# Tuning a minibinder against Leptospira TolC

The starting design was a 91-residue minibinder that laid its beta strands across helices and loops of the target, a sequence listed as outer membrane protein TolC from Leptospira ryugenii. Every structure and binding outcome described here was computed, not measured.

Target sequence: MKIDEALQIMQSSLDSLKESEVIKVSIKVTPELVLLGKGSPFDSLGFVTLMTEMEDRMSRLTGQDIFFNIMEVSNFNIDNPFLSAQAFGEYMISLV

Starting binder: GKLKFLNSVIEAKDIDEAKKYVIRLIKKFSGGRKIIKIVEEEIKIPNKKILVFYVEFEDDDDDDDDDDSAAVVVRPLKDNPYKFKVFYLEN

Structure prediction before any mutation:
Amino acid sequence: MKIDEALQIMQSSLDSLKESEVIKVSIKVTPELVLLGKGSPFDSLGFVTLMTEMEDRMSRLTGQDIFFNIMEVSNFNIDNPFLSAQAFGEYMISLV
Amino acid sequence: GKLKFLNSVIEAKDIDEAKKYVIRLIKKFSGGRKIIKIVEEEIKIPNKKILVFYVEFEDDDDDDDDDDSAAVVVRPLKDNPYKFKVFYLEN
């Protein structure tokens, strides 16, 4: 899986959340989009549902039960949490 | 505020027992704060449903972090009706 594929899975997940009104605005995925931390457009509900939707799409793609653990993202620090779409996309690649 | 989360797989005989685990988890993360409300909700995504608990905690007098709420997703694993993914997040 390449980074563009990972970012597209994120985009498709966000489009589904918007369609289902879990999020109120359309969000364009860029590498700089903040998923968690300062500058994130997501509250706790938005983030956990986004993660769940992406896990489901990844599981369907790979045929495996995919479970994300944000502590496994490179350079993630629980005391200063920050998670960009680029960093999470690289993590998604590492799981395949 | 500090990020509080849990990402785990649990065993339960059915979804009702998994929900009891979620309630215990919410109480554990409350840390002595009063739980104002717990709202269980099925969120409909195209062609699927997601079970979510939205939680509001008593706001401490000092609003230095602004987040006194959490969300918890609980879902069964594919191909094993006795295992559930649980993801708790409080920002």
């Amino acid at each position: 899986m390449k980074i563009d594929e990972a970012l597209q899975i994120m985009q498709s997940s966000l489009d589904s959340l918007k369609e289902s009104e879990v999020i109120k605005v359309s969000i364009k995925v860029t590498p700089e989009l903040v998923l968690l931390g300062k500058g994130s457009p997501f509250d706790s509900l938005g983030f956990v549902t986004l993660m769940t939707e992406m896990e489901d799409r990844m599981s369907r793609l790979t045929g495996q039960d995919i479970f994300f653990n944000i502590m496994e993202v490179s350079n993630f620090n629980i005391d200063n949490p920050f998670l960009s779409a680029q960093a999470f996309g690289e993590y998604m690649i590492s799981l395949v | 505020g500090k990020l509080k989360f849990l990402n785990s797989v649990i065993e339960a005989k059915d979804i009702d027992e998994a929900k009891k685990y979620v309630i215990r988890l919410i109480k554990k993360f409350s840390g002595g704060r009063k739980i104002i409300k717990i709202v269980e909700e099925e969120i409909k995504i195209p062609n699927k449903k997601i079970l979510v608990f939205y939680v509001e905690f008593e706001d401490d007098d000092d609003d230095d972090d602004d987040d006194d709420s959490a969300a918890v997703v609980v879902r069964p694993l594919k191909d094993n009706p006795y295992k559930f993914k649980v993801f708790y997040l409080e920002n």

Binder V52, A71, V73, F87 and L89 covered a largely hydrophobic helical face running from target S44 to T52. Binder L3 and F5 reached a neighboring patch that included target L36, I70, M71 and I78, while binder K48, R75 and K85 paired with target E53, E55 and D56. This design was the first lead, and each mutant was built on the current lead.

## 1. Position 85

Against the target, the mutant with K to R at position 85 was predicted to perform on par with the current lead, and was not kept. On strand 5, arginine preserved lysine's salt bridge to target E55 and contact with F67, adding a hydrogen bond to the F68 backbone. Either long, positive side chain apparently sufficed.

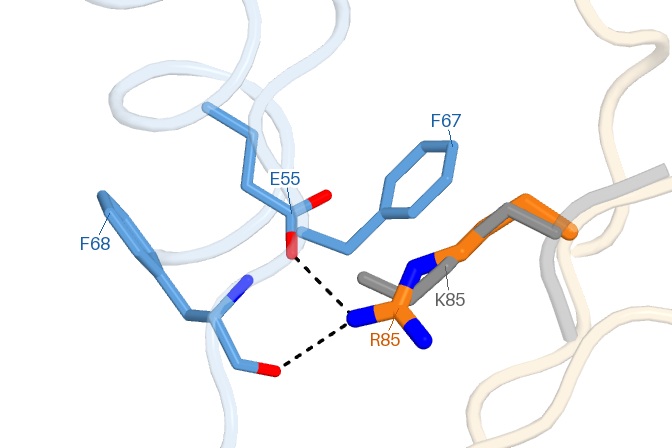
K to R at position 85 beside target E55, F67 and F68, with the old side chain gray, the new one orange and target residues blue. Here and below, any dashes link polar atoms that lie close in one sampled model; the text follows the consensus of the predictions, so the two can differ.

## 2. Positions 89 and 90

With L to I at position 89 and E to V at position 90, the complex was predicted to form far less readily. On strand 5, leucine had rested against target S44, F47 and V48; isoleucine met only L36 and F47. Valine lost glutamate's faint contact with target S44. Both replacements branch near the backbone and may have fitted poorly, but their effects were not separated.

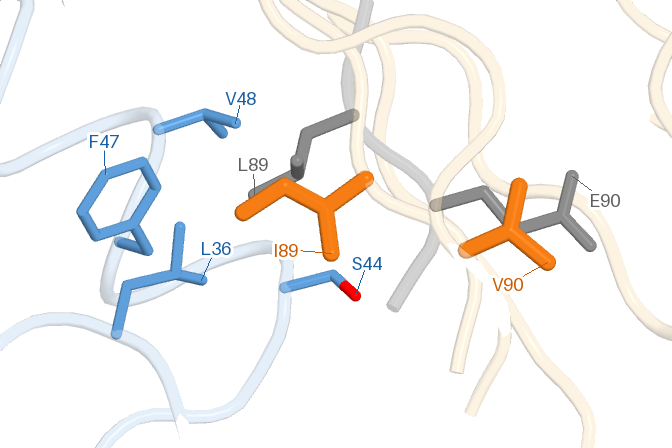
L to I at position 89 and E to V at position 90, with target L36, S44, F47 and V48.

## 3. Positions 9 and 47

Introducing V to T at position 9 and N to H at position 47 left predicted affinity about the same, so the lead stood. Position 9, on strand 1, had no lasting target contact either way, and the loop histidine merely grazed target D56 and R60.

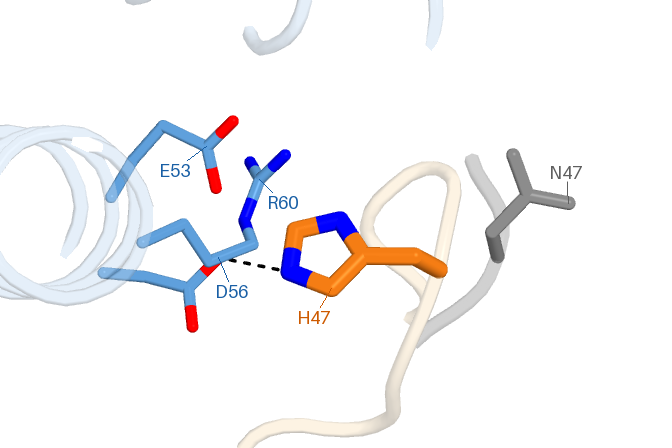
N to H at position 47, with target E53, D56 and R60.

## 4. Positions 45 and 89

The mutant with I to A at position 45 and L to M at position 89 performed far worse than the current lead in the prediction. On strand 2, alanine gave up isoleucine's light contacts with target S16, L17, S20 and V22. Methionine kept leucine's partners and added target L36, while binder L3 lost that residue. Either change could have been responsible.

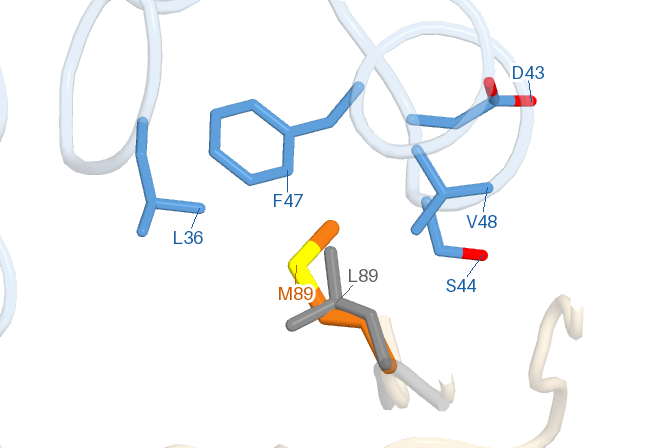
L to M at position 89, with target L36, D43, S44, F47 and V48.

## 5. Positions 79 and 91

With D to N at position 79 and N to Q at position 91, the complex was predicted to form more readily, and this mutant became the current lead. At the chain's end, N91 had hydrogen-bonded through its backbone to target S44; the longer glutamine instead bonded to the target F42 backbone. Loop position 79 made no stable contact, though removing a negative charge might suit this acidic target. Neither change was tested alone.

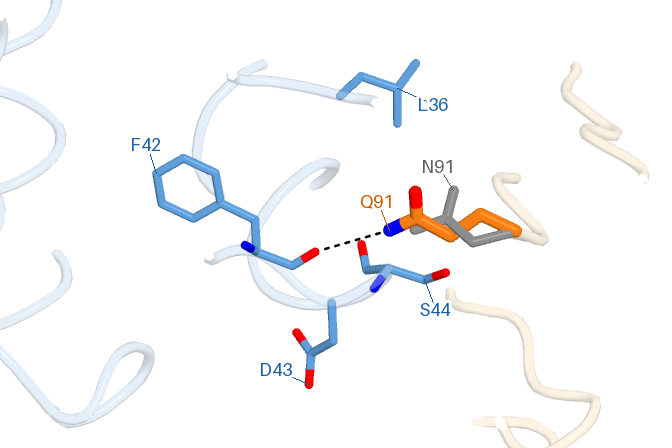
N to Q at position 91, with target L36, F42, D43 and S44.

## 6. Positions 43 and 44

Introducing I to Q at position 43 and K to M at position 44 lowered predicted affinity. On strand 2, isoleucine had nestled against target V22 and L45, which polar glutamine only brushed. Methionine retained the backbone hydrogen bond to target S20, so lost hydrophobic packing seemed the likelier cause.

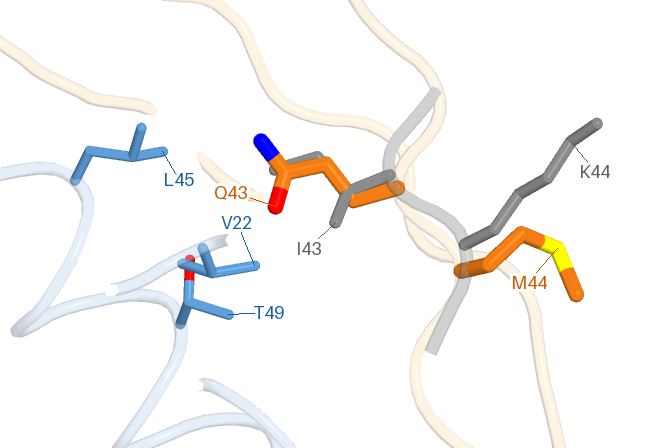
I to Q at position 43 and K to M at position 44, with target V22, L45 and T49.

## 7. Position 90

The mutant with E to V at position 90 alone was predicted to perform worse than the current lead. Only a faint contact with target S44 vanished locally, but binder R75, F87 and Q91 lost their links to target E55, F47 and F42, respectively. This suggested an indirect effect on how the sheet sat.

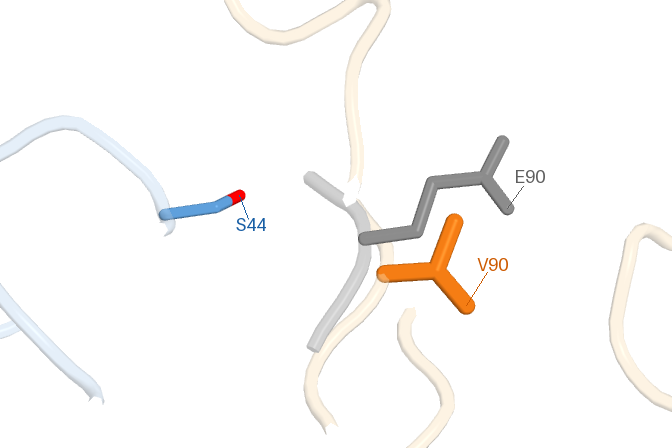
E to V at position 90, with target S44.

## 8. Position 70

With A to K at position 70, the complex was expected to form far less readily. Alanine, on strand 4, had skimmed target S44, whereas lysine found no lasting partner. Binder F5, I43 and F87 each lost hydrophobic contact, hinting that the larger side chain disturbed the fit.

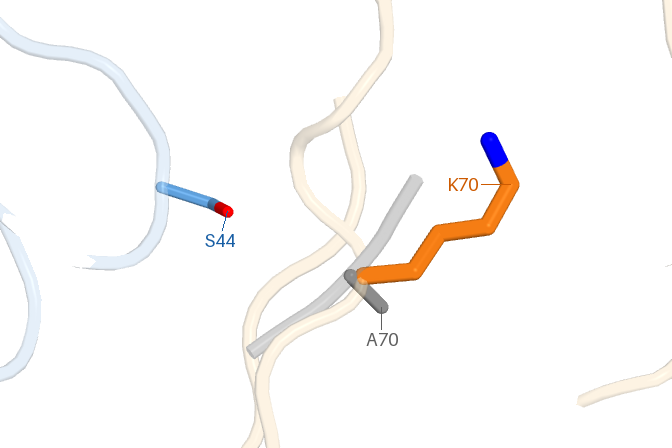
A to K at position 70, with target S44.

## 9. Position 89

Introducing L to Q at position 89 sharply lowered predicted affinity. Glutamine hydrogen-bonded to target S44 and stayed against F47, but lost V48. A polar amide was evidently a poor substitute for leucine on this oily surface.

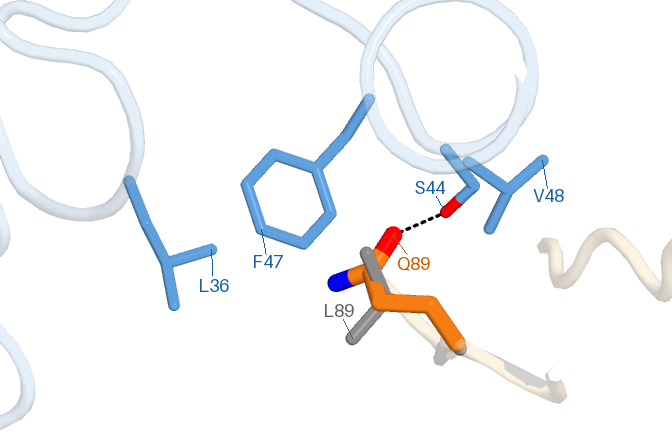
L to Q at position 89, with target L36, S44, F47 and V48.

## 10. Positions 43 and 85

The mutant with I to Q at position 43 and K to H at position 85 was predicted to perform worse than the current lead. Glutamine again lost the packing against target V22 and L45. Histidine, shorter than lysine and mostly neutral, kept target F67 but reduced the E55 salt bridge to a hydrogen bond. Both losses may have mattered.

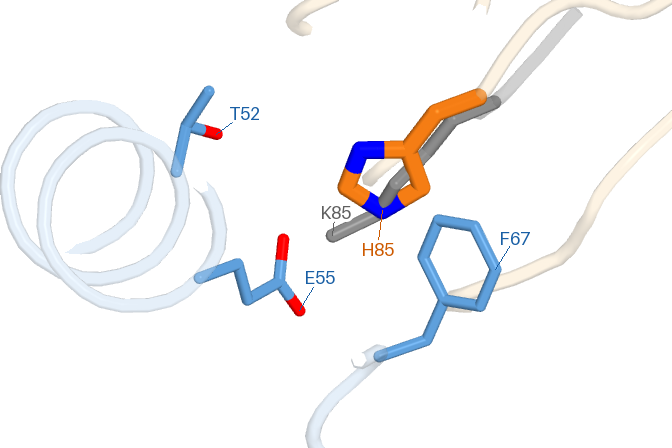
K to H at position 85, with target T52, E55 and F67.

## 11. Positions 46 and 70

With P to Y at position 46 and A to Y at position 70, the complex was predicted to form less readily. The loop tyrosine kept proline's contact with target E19, added a hydrogen bond to it and reached S16. Binder Y70 found no partner, and contacts with target V22, L36 and M71 slipped, consistent with bulk being unwelcome at position 70.

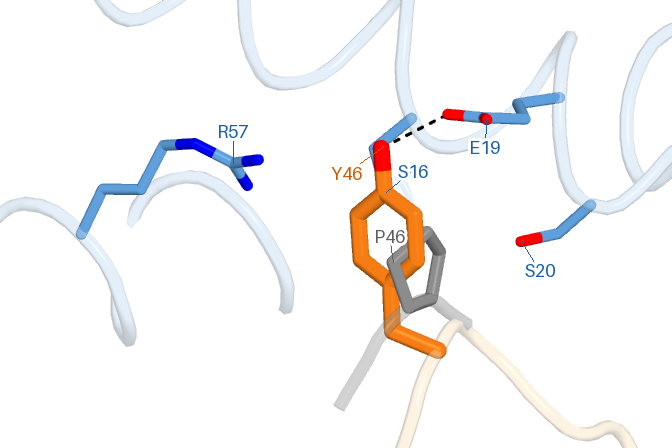
P to Y at position 46, with target S16, E19, S20 and R57.

## 12. Positions 89 and 90

Introducing L to V at position 89 and E to D at position 90 reduced predicted affinity. Both shorter side chains kept their partners, with valine still against target S44, F47 and V48, so the contacts did not explain the decline.

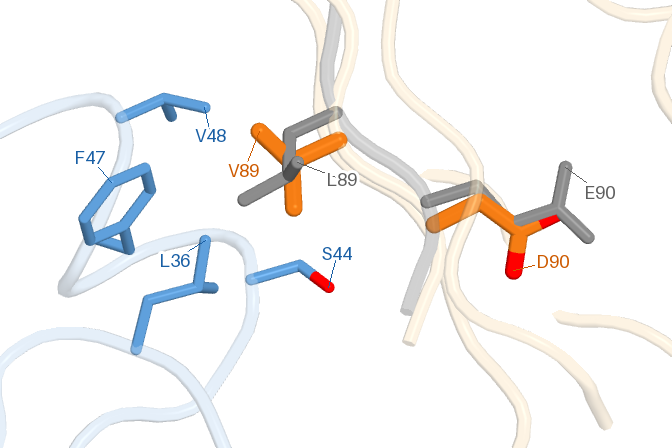
L to V at position 89 and E to D at position 90, with target L36, S44, F47 and V48.

## 13. Positions 5 and 75

The mutant with F to G at position 5 and R to H at position 75 fared worse than the current lead in the prediction. On strand 1, glycine left no side chain to cover target I70, M71 and I78. On strand 4, histidine lost arginine's salt bridge to target E55 and most of its contact with T52. Either loss was a plausible cause.

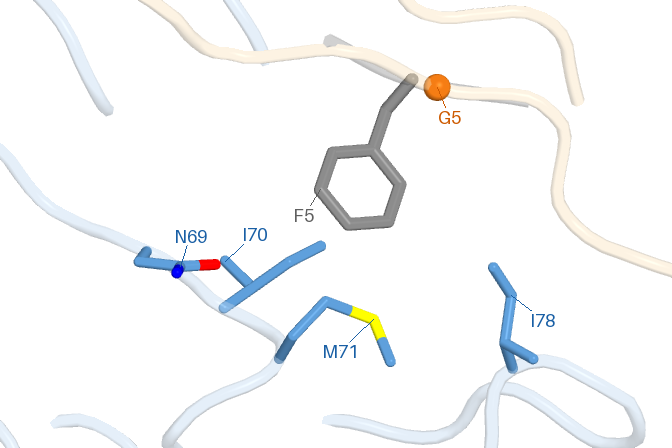
F to G at position 5, with target N69, I70, M71 and I78.

## 14. Positions 44 and 45

With K to G at position 44 and I to E at position 45, the complex was expected to form less readily. The backbone hydrogen bond to target S20 disappeared, perhaps because flexible glycine loosened strand 2. Isoleucine had leaned on target E53; glutamate, possibly repelled by that acid, only grazed target R60.

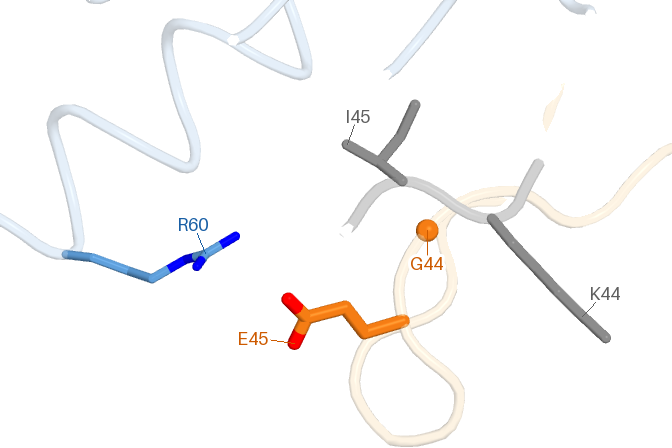
I to E at position 45 and K to G at position 44, with target R60 and the old binder laid onto the new pose.

## 15. Positions 48 and 70

Introducing K to V at position 48 and A to E at position 70 greatly lowered predicted affinity. On strand 3, valine touched target D56 but could not replace lysine's salt bridges to E53 and D56. Glutamate only skimmed target S44, as alanine had. Lost charge pairing and added bulk may both have contributed.

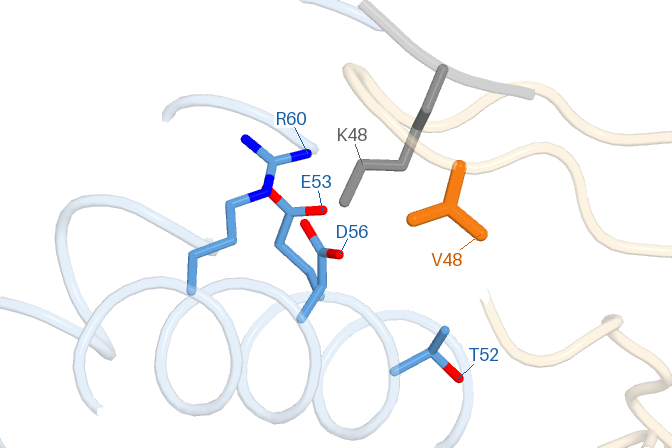
K to V at position 48, with target T52, E53, D56 and R60.

## 16. Position 5

The mutant with F to M at position 5 was predicted to perform better than the current lead, and replaced it. Methionine kept target I70, M71 and I78 and also reached F76. Its flexible hydrophobic chain probably followed this patch more closely than a rigid ring.

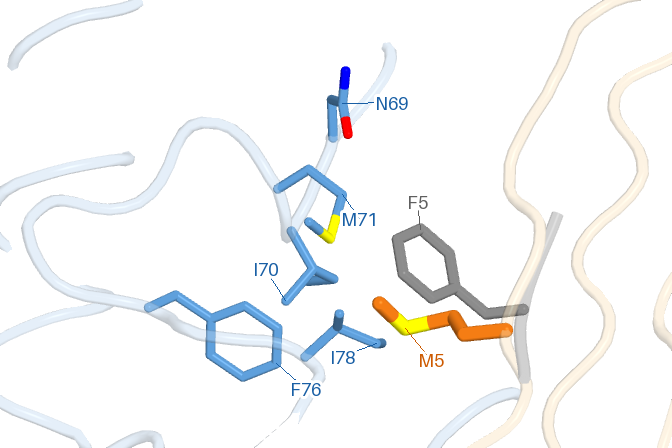
F to M at position 5, with target N69, I70, M71, F76 and I78.

## 17. Positions 47 and 54

With N to H at position 47 and Y to E at position 54, the complex was predicted to form more readily, and both changes were carried forward. Position 47 remained without a stable partner. On strand 3, glutamate rested against target L45, which tyrosine had not engaged, while binder R75 gained a salt bridge to target D65 and a hydrogen bond to the I66 backbone. Histidine had appeared in a neutral mutant earlier, which pointed toward position 54 without isolating it.

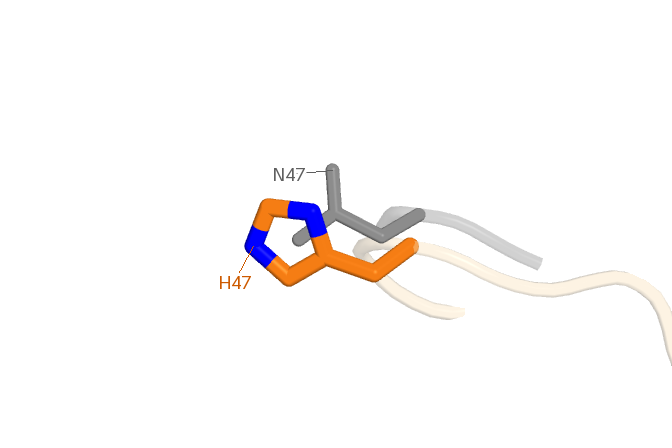
N to H at position 47, with no target residue close enough to be drawn.

## 18. Positions 5 and 78

Introducing M to F at position 5 and K to P at position 78 sharply reduced predicted affinity. Phenylalanine retained only target I70. Loop proline, which has no backbone NH, lost lysine's backbone hydrogen bond to target D65 and most of the packing there. The salt bridge from binder R75 to target D65 also broke.

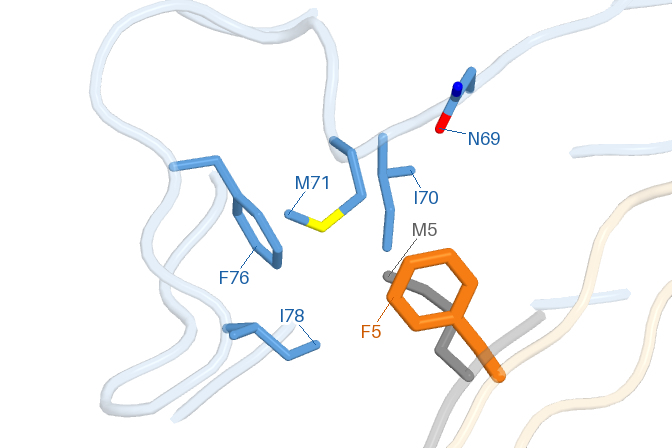
M to F at position 5, with target N69, I70, M71, F76 and I78.

## 19. Position 5

The mutant with M to F at position 5 alone was predicted to perform worse than the current lead. The ring covered target I70, M71 and I78 but missed F76, supporting the preference for methionine. The steeper decline in the previous mutant suggested that proline had carried its own cost.

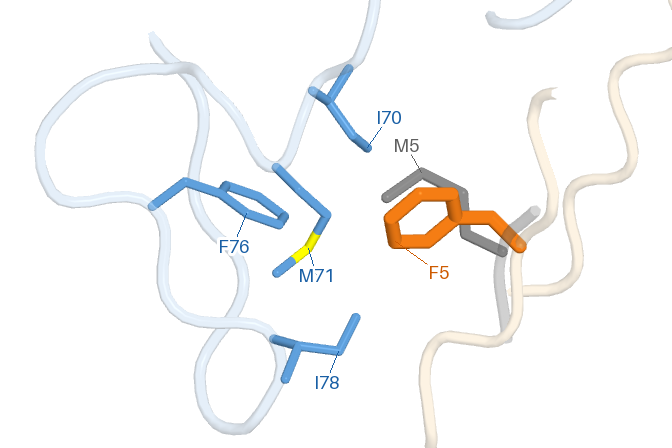
M to F at position 5, with target I70, M71, F76 and I78.

## The resulting design

Mutant 17 was the best overall, with a confidently modelled interface and far better predicted binding than the start. It carried F to M at position 5, N to H at position 47, Y to E at position 54, D to N at position 79 and N to Q at position 91.

Final binder: GKLKMLNSVIEAKDIDEAKKYVIRLIKKFSGGRKIIKIVEEEIKIPHKKILVFEVEFEDDDDDDDDDDSAAVVVRPLKNNPYKFKVFYLEQ

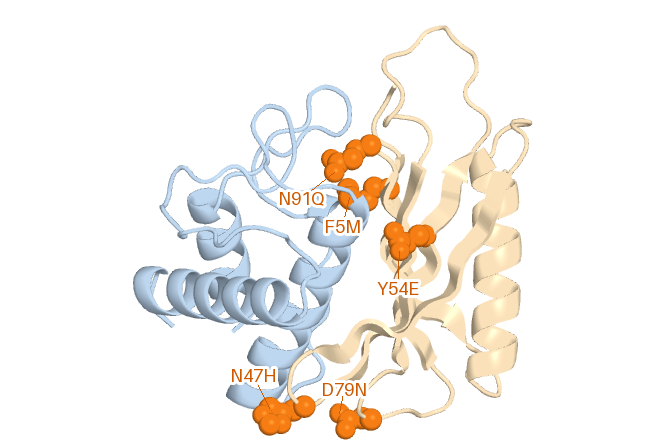
The whole final complex, with the target pale blue, the binder pale orange and side chains that differ from the start as orange spheres.

## What this target wants

The predictions favored hydrophobic coverage of the target's helical face, with leucine at binder position 89 against F47 and V48, and isoleucine at position 43 against L45. Binder V52, A71, V73 and F87 completed that surface but were never varied. Methionine at position 5 best suited the patch of target I70, M71, F76 and I78.

Around this core, the predictions favored long, positive side chains at binder positions 48, 75 and 85, facing target E53, E55, D56 and D65. They also favored preserving backbone hydrogen bonds from binder positions 44 and 78 to target S20 and D65. Binder H47, E54, N79 and Q91 helped only as tested, in pairs.

Every mutant that enlarged binder A70, replaced L89, E90 or I45, or put glutamine at position 43, glycine at position 5 or 44, or proline at position 78 had weaker predicted binding. Many of these changes came with a second one, but the predictions favored avoiding them.